# An antibody Fv against a lipoyl-binding domain

The starting design was an antibody Fv that met its target, a lipoyl-binding domain-containing protein from Chloroflexota, with both chains.

Target: MRVPVEMPRLGYDTEVGKIGNWTAKVGDTVTAGQPIGELETEKATVEFESPAAGTLVEIVHPAGAEVAVGTVIAFVEDGK

Starting design: VH: EVKLEESGGGLVQPGGSMKLSCAASGFEFSFVRMDWVRQSPEKGLEWVAEIENKAFDYAIHYAESVKGRFTVSRDDSKSSVYLQMNSLRAEDTGIYYCSGPSMFYWGQGTLVTVSA VL: QVVLTQSPGIMSASPGEKVTITCSASSSVTDMYWFQQKPGTSPKLWIYSASKLASGVPARFRGSGSGTSYSLTISRMEAEDAATYYCQQYGSSSVTFGGGTKLEIK

Predicted starting complex, target first:
């Protein structure tokens, strides 16, 4: 199944996130909880993780994109 | 297979309380955000609440129509999400779904009827 | 918060007809999602990121639009396409759905 990676809510009042970098690329094998990219914040860079073990098959929003919390930003195919 | 199974719905009087449960399997529950969405003939689909995973401090957000009356929670050790509903009103009547991530997976729903 | 207005609320189409369902947002959104729901079942993701078909969705479906104006199009209506379709967006402070479009087969 394709498991969506979503823009997370970093804090109670956070509404939008910015993708700073993708540290995995399409075709990579990933594990659940593996860092696959970084969010850009005013204070620090925050990693976000794969929600599943499998293959990163699509990046929906590239680095530099700023999207609402909950937006699908990538897919991991878990083969189930 | 991904499975989400809601339970705990039923008939309740206005002003009453009810707790819904959603058991998840077939994915890494502890790494995903979960949502509650309800559906009624009058209002259609209506988002209710969200709860983030541990990496994001279990951040919670509610629809304005339920804020102060509903409480979402999760137990990652049981792969479960819950919705405590208090001060129920007739307009809270509907089918309640748990869903996620990004509403890609949905349970079958559990019916909540708020009626005198 | 963003209000999504779908049109029409209900419509009928004969097999083979082109169907277009619209979703208008009260302010600009970056992504639009569409769900299909048949009676007695839960919603299914149908279209994501405005124009991308979810897995298993027939190629006769197309999503399009940007900003405040979005549509779902079926190039040739099939009996199995009779369902209610909902648009949905992630807003800065909330998630909202359109009111739905009930599509019936003639």
């Amino acid at each position: 199944m394709r498991v969506p990676v979503e823009m997370p809510r970093l804090g109670y009042d956070t509404e939008v996130g910015k993708i700073g970098n993708w540290t995995a690329k399409v075709g990579d094998t990933v594990t659940a909880g593996q860092p696959i990219g970084e969010l850009e914040t005013e204070k620090a860079t925050v990693e976000f993780e794969s929600p599943a073990a499998g293959t990163l098959v699509e990046i929906v929003h590239p680095a530099g994109a700023e999207v609402a919390v909950g937006t699908v930003i990538a897919f991991v195919e878990d083969g189930k | 297979e991904v499975k989400l199974e809601e339970s705990g719905g039923g008939l309740v009087q206005p002003g009453g309380s009810m707790k819904l449960s959603c058991a998840a399997s077939g994915f890494e529950f502890s790494f995903v955000r979960m949502d509650w969405v309800r559906q009624s003939p009058e209002k259609g689909l209506e988002w209710v609440a969200e709860i983030e995973n541990k990496a994001f401090d279990y951040a919670i957000h509610y629809a304005e129509s339920v804020k102060g009356r509903f409480t979402v929670s999760r137990d990652d050790s049981k792969s479960s999400v819950y919705l405590q509903m208090n001060s129920l009103r007739a307009e809270d009547t509907g089918i309640y779904y748990c869903s996620g991530p990004s509403m890609f997976y949905w349970g079958q729903g559990t019916l909540v009827t708020v009626s005198a | 918060q963003v209000v999504l207005t779908q049109s029409p609320g209900i419509m009928s189409a004969s097999p083979g007809e082109k169907v277009t369902i619209t979703c208008s947002a009260s302010s600009s959104v970056t992504d639009m999602y569409w769900f299909q729901q048949k009676p007695g079942t839960s919603p299914k993701l149908w279209i994501y990121s405005a124009s991308k078909l979810a897995s298993g969705v027939p190629a006769r479906f197309r999503g399009s639009g940007s900003g405040t104006s979005y549509s779902l199009t079926i190039s040739r209506m099939e009996a199995e396409d009779a369902a209610t379709y909902y648009c949905q967006q992630y807003g800065s402070s909330s998630v909202t759905f359109g009111g739905g479009t009930k599509l019936e087969i003639k």

Numbering is sequential along each chain, and residues without a heavy-chain or light-chain label belong to the target. The heavy chain lay along the target's N-terminal stretch, from Met1 to Leu10, forming salt bridges with Glu6 and Arg9, and also reached Ala32, Gly33 and Pro51. The light chain covered Gly70 to Val72 and made polar contacts with Glu58 and His61. All structures and changes in binding described here were computed, not measured.

## CDR-H3 and its surroundings

The first trial put valine in place of heavy-chain Phe104 and was predicted to be beneficial. The phenylalanine had touched the target's Pro4, Val72 and Phe75, whereas valine reached only Pro4. Elsewhere, heavy-chain His61 gained a hydrogen bond to the Tyr12 backbone and light-chain Tyr48 settled against Glu58, though heavy-chain Ser102 lost contact with Pro4. The smaller side chain may have let the Fv seat itself better. This variant became the running best.

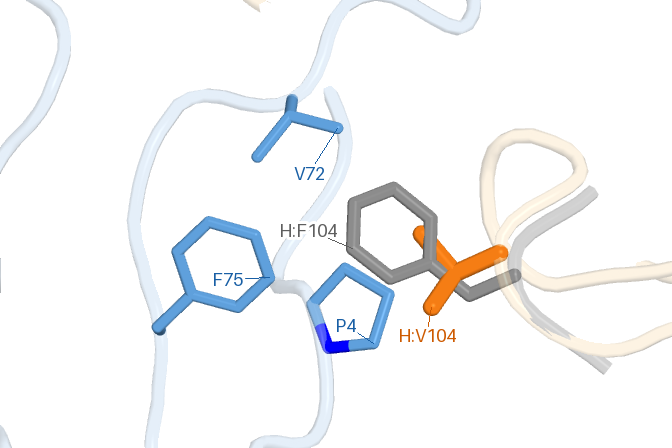
Valine in place of heavy-chain Phe104 near the target's Pro4, Val72 and Phe75, with the old side chain gray, the new one orange and target residues blue. These views use one predicted model apiece and draw its polar contacts as dashes; the discussion ignores those that don't recur across predictions.

Alanine in place of heavy-chain Ser102, with phenylalanine in place of light-chain Tyr48, gave a large predicted loss. The serine had hydrogen-bonded to Glu6 and the Gly70 backbone, and the tyrosine to Glu58. Each mutation removed a hydroxyl, a plausible cause, but the variant could not be placed reliably on the target and neither could be blamed alone.

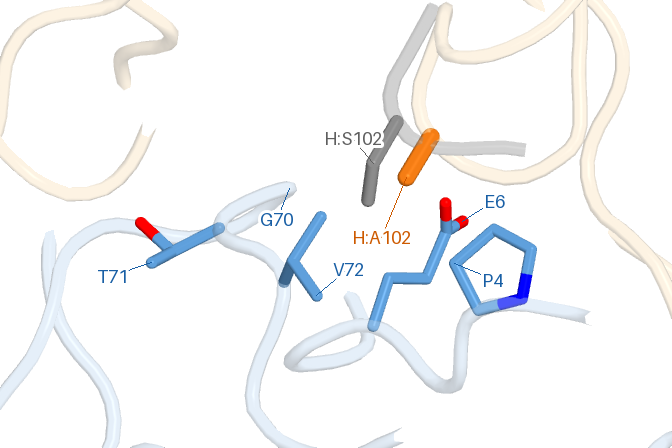
Alanine in place of heavy-chain Ser102, with the target's Pro4, Glu6 and Gly70.

With glutamine in place of heavy-chain Glu52 and arginine in place of heavy-chain Ser102, the Fv was expected to be a much weaker binder. The glutamate had hydrogen-bonded to the Arg9 backbone while lying close to the like-charged Glu6. Both mutations suited Glu6 in charge, yet no dependable binding arrangement emerged. Arginine may have been too large for the serine's site.

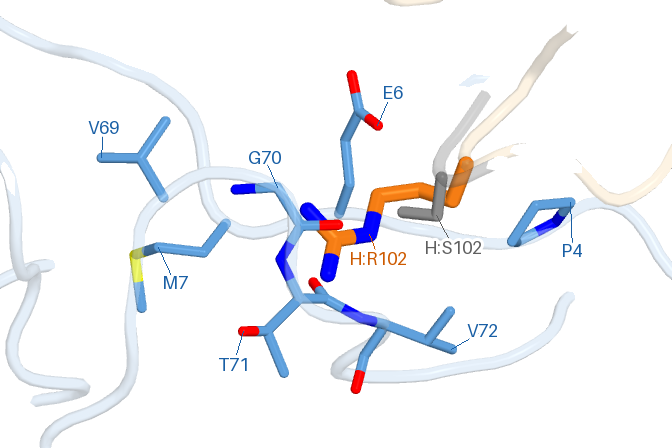
Arginine in place of heavy-chain Ser102, overlaid on the earlier design's pose, with the target's Pro4, Glu6, Gly70 and Val72.

## CDR-H1 and CDR-H2

Leucine in place of heavy-chain Phe31 was predicted to be neutral. It covered Ala32, Gly33 and Pro51 as the ring had, while light-chain Ser92 lost contact with Glu15. This patch apparently accepted an aliphatic side chain as readily as an aromatic one. The running best kept its phenylalanine.

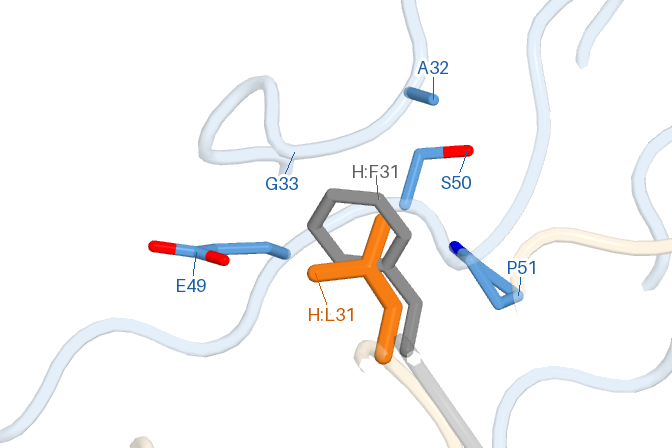
Leucine in place of heavy-chain Phe31, with the target's Ala32, Gly33 and Pro51.

The next trial combined lysine in place of heavy-chain Arg33 with tryptophan in place of heavy-chain Phe56, for a predicted gain. Lysine preserved the salt bridge to Glu6 without arginine's close approach to the like-charged Arg9. Tryptophan kept the contacts with Pro8 and Leu10 and extended to Val46 and Phe48. Less repulsion, wider hydrophobic burial or both may have outweighed the loss of the hydrogen bond from heavy-chain Glu52 to Arg9. Both mutations entered the running best.

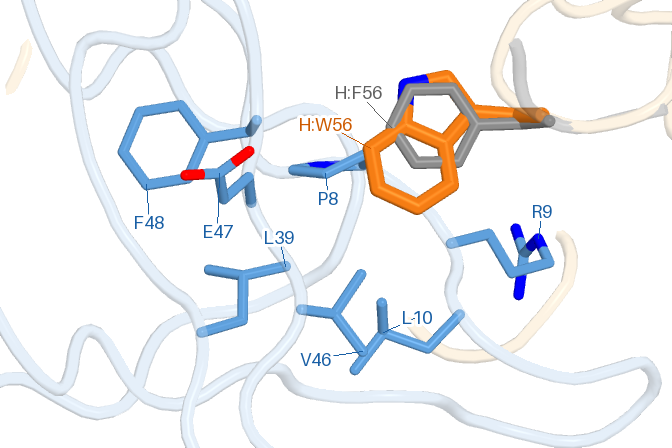
Tryptophan in place of heavy-chain Phe56, with the target's Pro8, Leu10, Val46 and Phe48.

## The light-chain face and the N-terminal strand

Valine in place of light-chain Tyr48 was predicted to be strongly deleterious. Tyrosine had rested against Glu58 and Phe75 and hydrogen-bonded to the glutamate. Valine touched Val72 and Phe75 but lost Glu58 altogether. Made alone, this mutation suggested that the framework position needed the reach of the ring, its hydroxyl, or both.

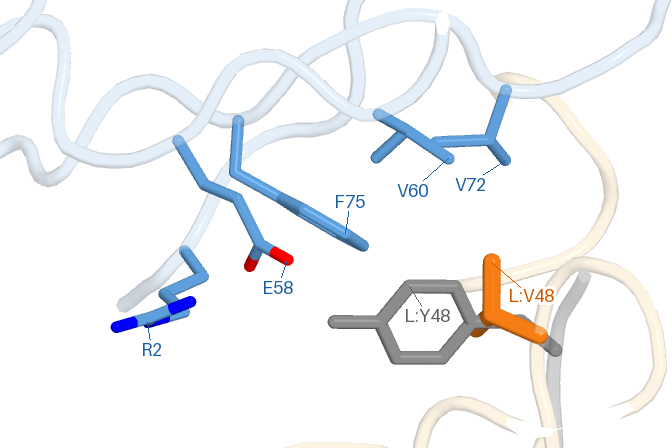
Valine in place of light-chain Tyr48, with the target's Glu58, Val72 and Phe75.

A predicted loss followed from lysine in place of heavy-chain Ser102 and leucine in place of light-chain Tyr90. Leucine retained the tyrosine's contacts with Gly70 and Thr71. Lysine lay against Pro4, Glu6 and Val72 and kept the backbone hydrogen bond to Glu6, but it formed no salt bridge and gave up the bond to Gly70. Other contacts shifted, and light-chain Asp31 lost its hydrogen bond to the target's His61. The long side chain may have disturbed the fit, though its effect was not isolated.

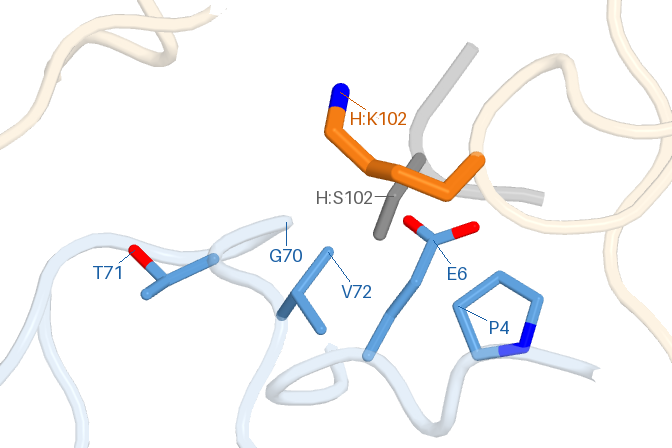
Lysine in place of heavy-chain Ser102, with the target's Pro4, Glu6, Gly70 and Val72.

Leucine in place of heavy-chain Pro101, paired with asparagine in place of light-chain Ser92, was expected to make a far weaker binder. Leucine added Val3 to the proline's contact with Pro4, asparagine touched Glu15 as serine had, and light-chain Tyr48 no longer rested against Glu58. These small changes did not explain so large an effect. Proline restricts the backbone, so it may have been holding CDR-H3 in shape.

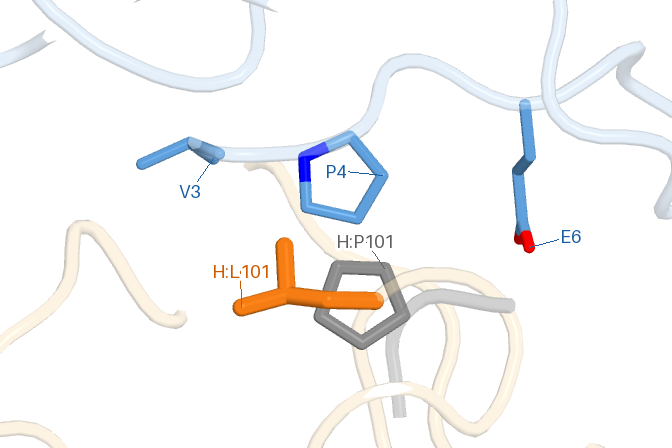
Leucine in place of heavy-chain Pro101, with the target's Val3, Pro4 and Glu6.

With leucine in place of heavy-chain Val32 and phenylalanine in place of heavy-chain Tyr105, the Fv was expected to be a stronger binder. Leucine, like valine, only grazed Pro51. Tyrosine had touched Met1, while phenylalanine also reached Val3 and Pro4. A ring without a hydroxyl plausibly suited these nonpolar residues, although the leucine could have contributed indirectly. The pair was carried into the running best.

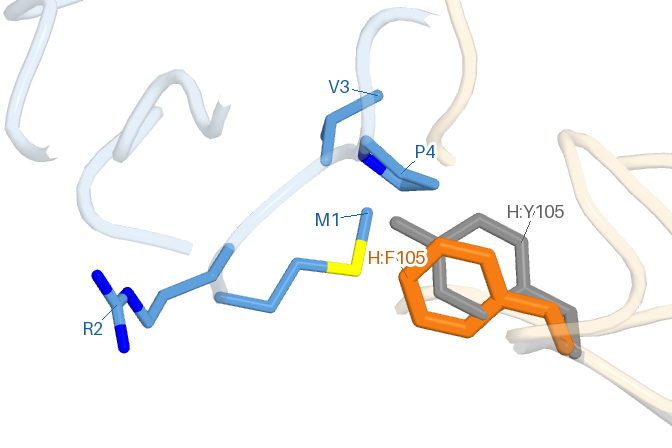
Phenylalanine in place of heavy-chain Tyr105, with the target's Met1, Val3 and Pro4.

## Around the target's Pro4 and Gly70

Alanine in place of heavy-chain Phe31 and glutamate in place of heavy-chain Pro101 produced a large predicted loss. The modelled complex was too uncertain to assign contacts. Alanine offered little to cover Ala32, Gly33 and Pro51, while glutamate brought a negative charge to a site facing Pro4, near the acidic Glu6. Either could have been responsible.

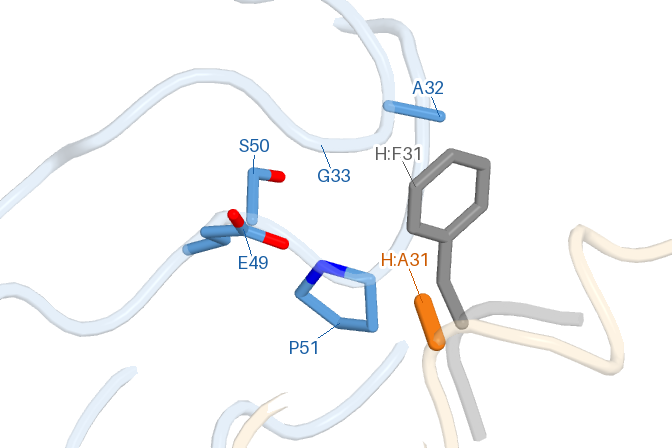
Alanine in place of heavy-chain Phe31, overlaid on the earlier design's pose, with the target's Ala32, Gly33 and Pro51.

Methionine in place of heavy-chain Pro101, together with tryptophan in place of light-chain Tyr48, was predicted to be highly deleterious. Again the position of the Fv was uncertain. Methionine lacked the rigidity of the proline that had met Pro4. Tryptophan was bulkier than the tyrosine fitted against Glu58, Val60 and Phase-adjacent Phe75, and had no hydroxyl for the glutamate. The trial could not separate these possible causes.

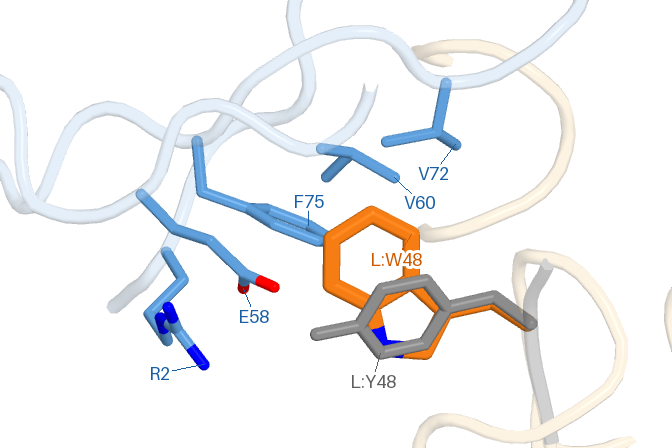
Tryptophan in place of light-chain Tyr48, overlaid on the earlier design's pose, with the target's Glu58, Val60 and Phe75.

Glycine in place of heavy-chain Ser102 was expected to give a weaker binder. The backbone hydrogen bond to Glu6 survived, but the side-chain bonds to Glu6 and Gly70 disappeared. Glu6 also lay near heavy-chain Asp35 instead of heavy-chain Glu52. This single mutation supported a role for the serine hydroxyl, although glycine's flexibility may have added to the cost.

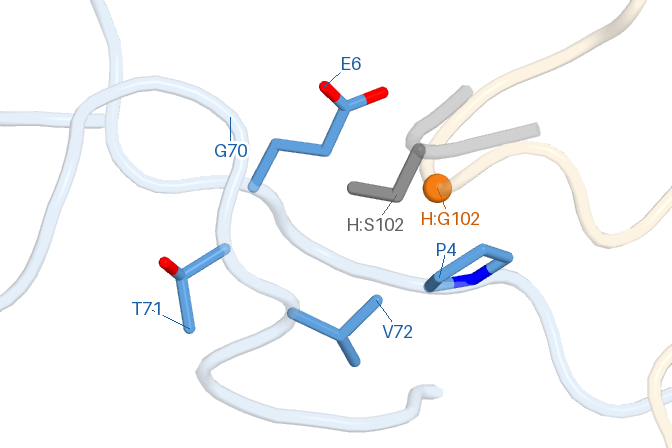
Glycine in place of heavy-chain Ser102, with the target's Pro4, Glu6 and Gly70.

Lysine in place of light-chain Tyr90 left predicted binding about the same. Tyrosine had covered Val69, Gly70 and Thr71, whereas lysine touched only Gly70. Heavy-chain Ser102 exchanged its side-chain hydrogen bond to Glu6 for close contact with Pro4 and Glu6. The ring's broader coverage seemed dispensable, but the mutation was not carried forward.

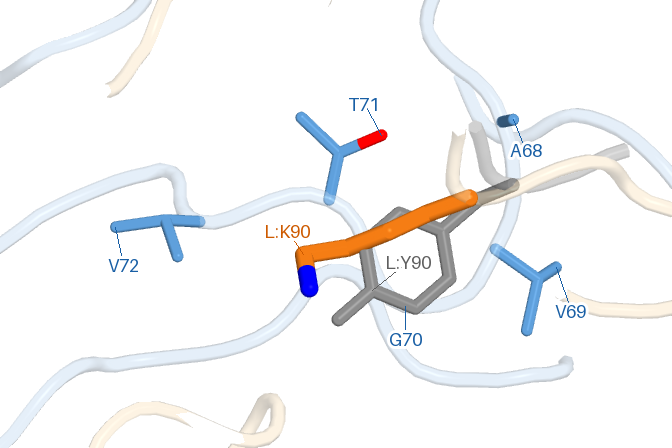
Lysine in place of light-chain Tyr90, with the target's Val69, Gly70 and Thr71.

## The Glu6 salt bridge and the flanking patches

A large predicted loss came with leucine in place of heavy-chain Lys33 and arginine in place of light-chain Gly91. Leucine still touched Glu6 but could not form the salt bridge. Arginine only brushed Glu15 and Ala68, the latter much as glycine had. Depriving Glu6 of its countercharge was a likely cause, though replacing glycine could also have strained CDR-L3.

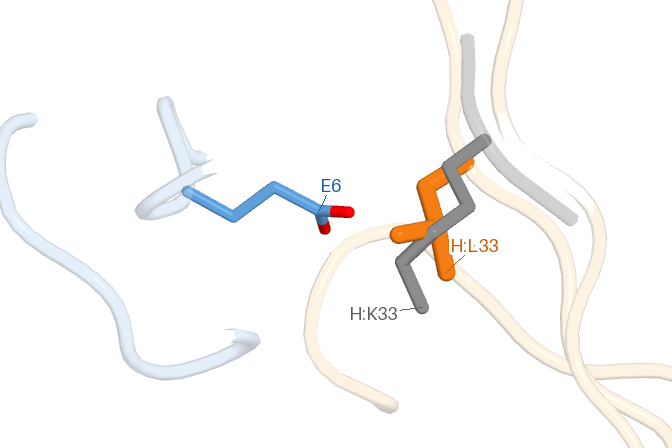
Leucine in place of heavy-chain Lys33, with the target's Glu6.

Lysine in place of heavy-chain Phe31, with phenylalanine in place of heavy-chain Trp56, was predicted to be deleterious. Lysine gained a salt bridge to Glu49 and kept Gly33 and Pro51, but lost Ala32. Phenylalanine retained Pro8 and Leu10 while giving up Val46 and Phe48. The new ion pair apparently did not repay the reduced hydrophobic coverage.

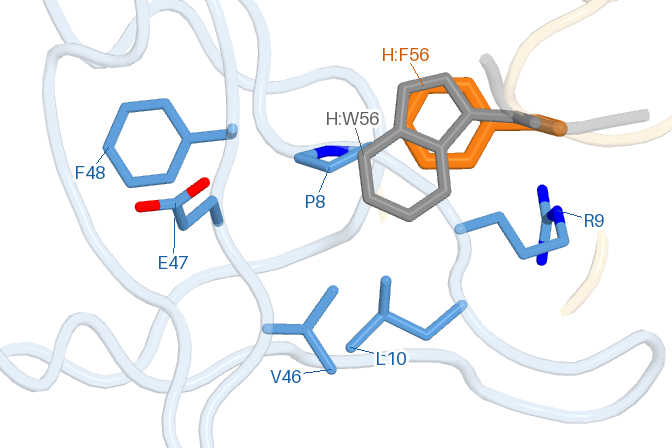
Phenylalanine in place of heavy-chain Trp56, with the target's Pro8, Leu10, Val46 and Phe48.

The Fv with tyrosine in place of heavy-chain Phe31 and tryptophan in place of light-chain Tyr33 was expected to be a much weaker binder. The new tyrosine kept the contacts with Ala32, Gly33 and Pro51. Tryptophan still lay against Thr71 and Val72 but lost the hydrogen bond to the Val72 backbone, and light-chain Asp31 lost its hold on the target's His61 and Thr71. This pointed toward the light-chain mutation without proving it responsible.

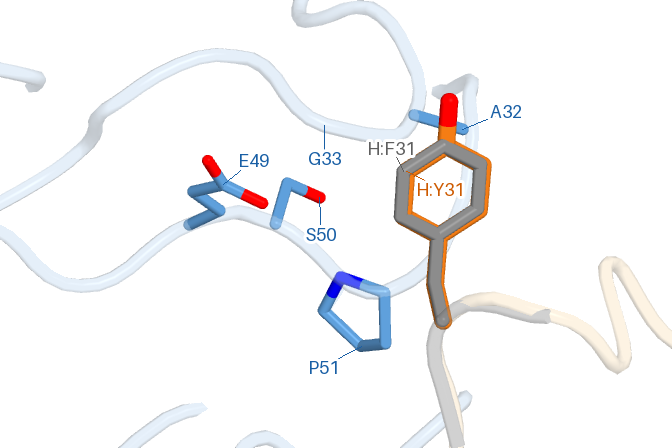
Tyrosine in place of heavy-chain Phe31, with the target's Ala32, Gly33 and Pro51.

## The whole interface

The best design overall came from the ninth trial. It carried heavy-chain Leu32, Lys33, Trp56, Val104 and Phe105, with the light chain unchanged. Its interface was modelled with confidence, and it was expected to be a far stronger binder than the starting design.

Final design: VH: EVKLEESGGGLVQPGGSMKLSCAASGFEFSFLKMDWVRQSPEKGLEWVAEIENKAWDYAIHYAESVKGRFTVSRDDSKSSVYLQMNSLRAEDTGIYYCSGPSMVFWGQGTLVTVSA VL: QVVLTQSPGIMSASPGEKVTITCSASSSVTDMYWFQQKPGTSPKLWIYSASKLASGVPARFRGSGSGTSYSLTISRMEAEDAATYYCQQYGSSSVTFGGGTKLEIK

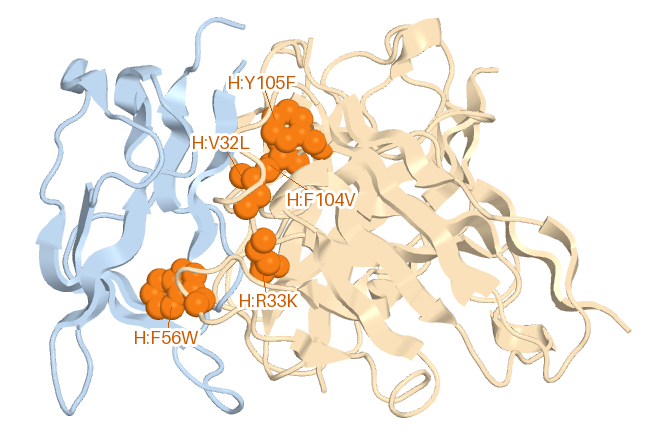
The final complex, with the target pale blue, the binder pale orange and side chains that differ from the start as orange spheres.

The predictions favored a polar core bordered by well-fitted hydrophobic groups. At the target's Glu6, they favored a positive side chain at heavy-chain 33 and a small hydrogen-bonding serine at heavy-chain 102, which also reached Gly70. Light-chain Tyr48 served Glu58, and light-chain Tyr33 served the Val72 backbone. Salt bridges from heavy-chain Glu50 to Arg9 and light-chain Lys52 to Glu58 remained, though neither residue was varied.

On the nonpolar surfaces, the favored designs had compact heavy-chain Val104 and Pro101 against Pro4, heavy-chain Phe105 along Met1 to Pro4, and heavy-chain Trp56 spanning Pro8, Leu10, Val46 and Phe48. Heavy-chain 31 accepted phenylalanine or leucine, and light-chain 90 tolerated lysine.

The predictions argued most directly against shortening light-chain Tyr48 or stripping the side chain from heavy-chain Ser102. Paired mutations also cautioned against replacing heavy-chain Pro101 or light-chain Tyr33, removing the charge at heavy-chain 33, or putting long basic residues at heavy-chain 102.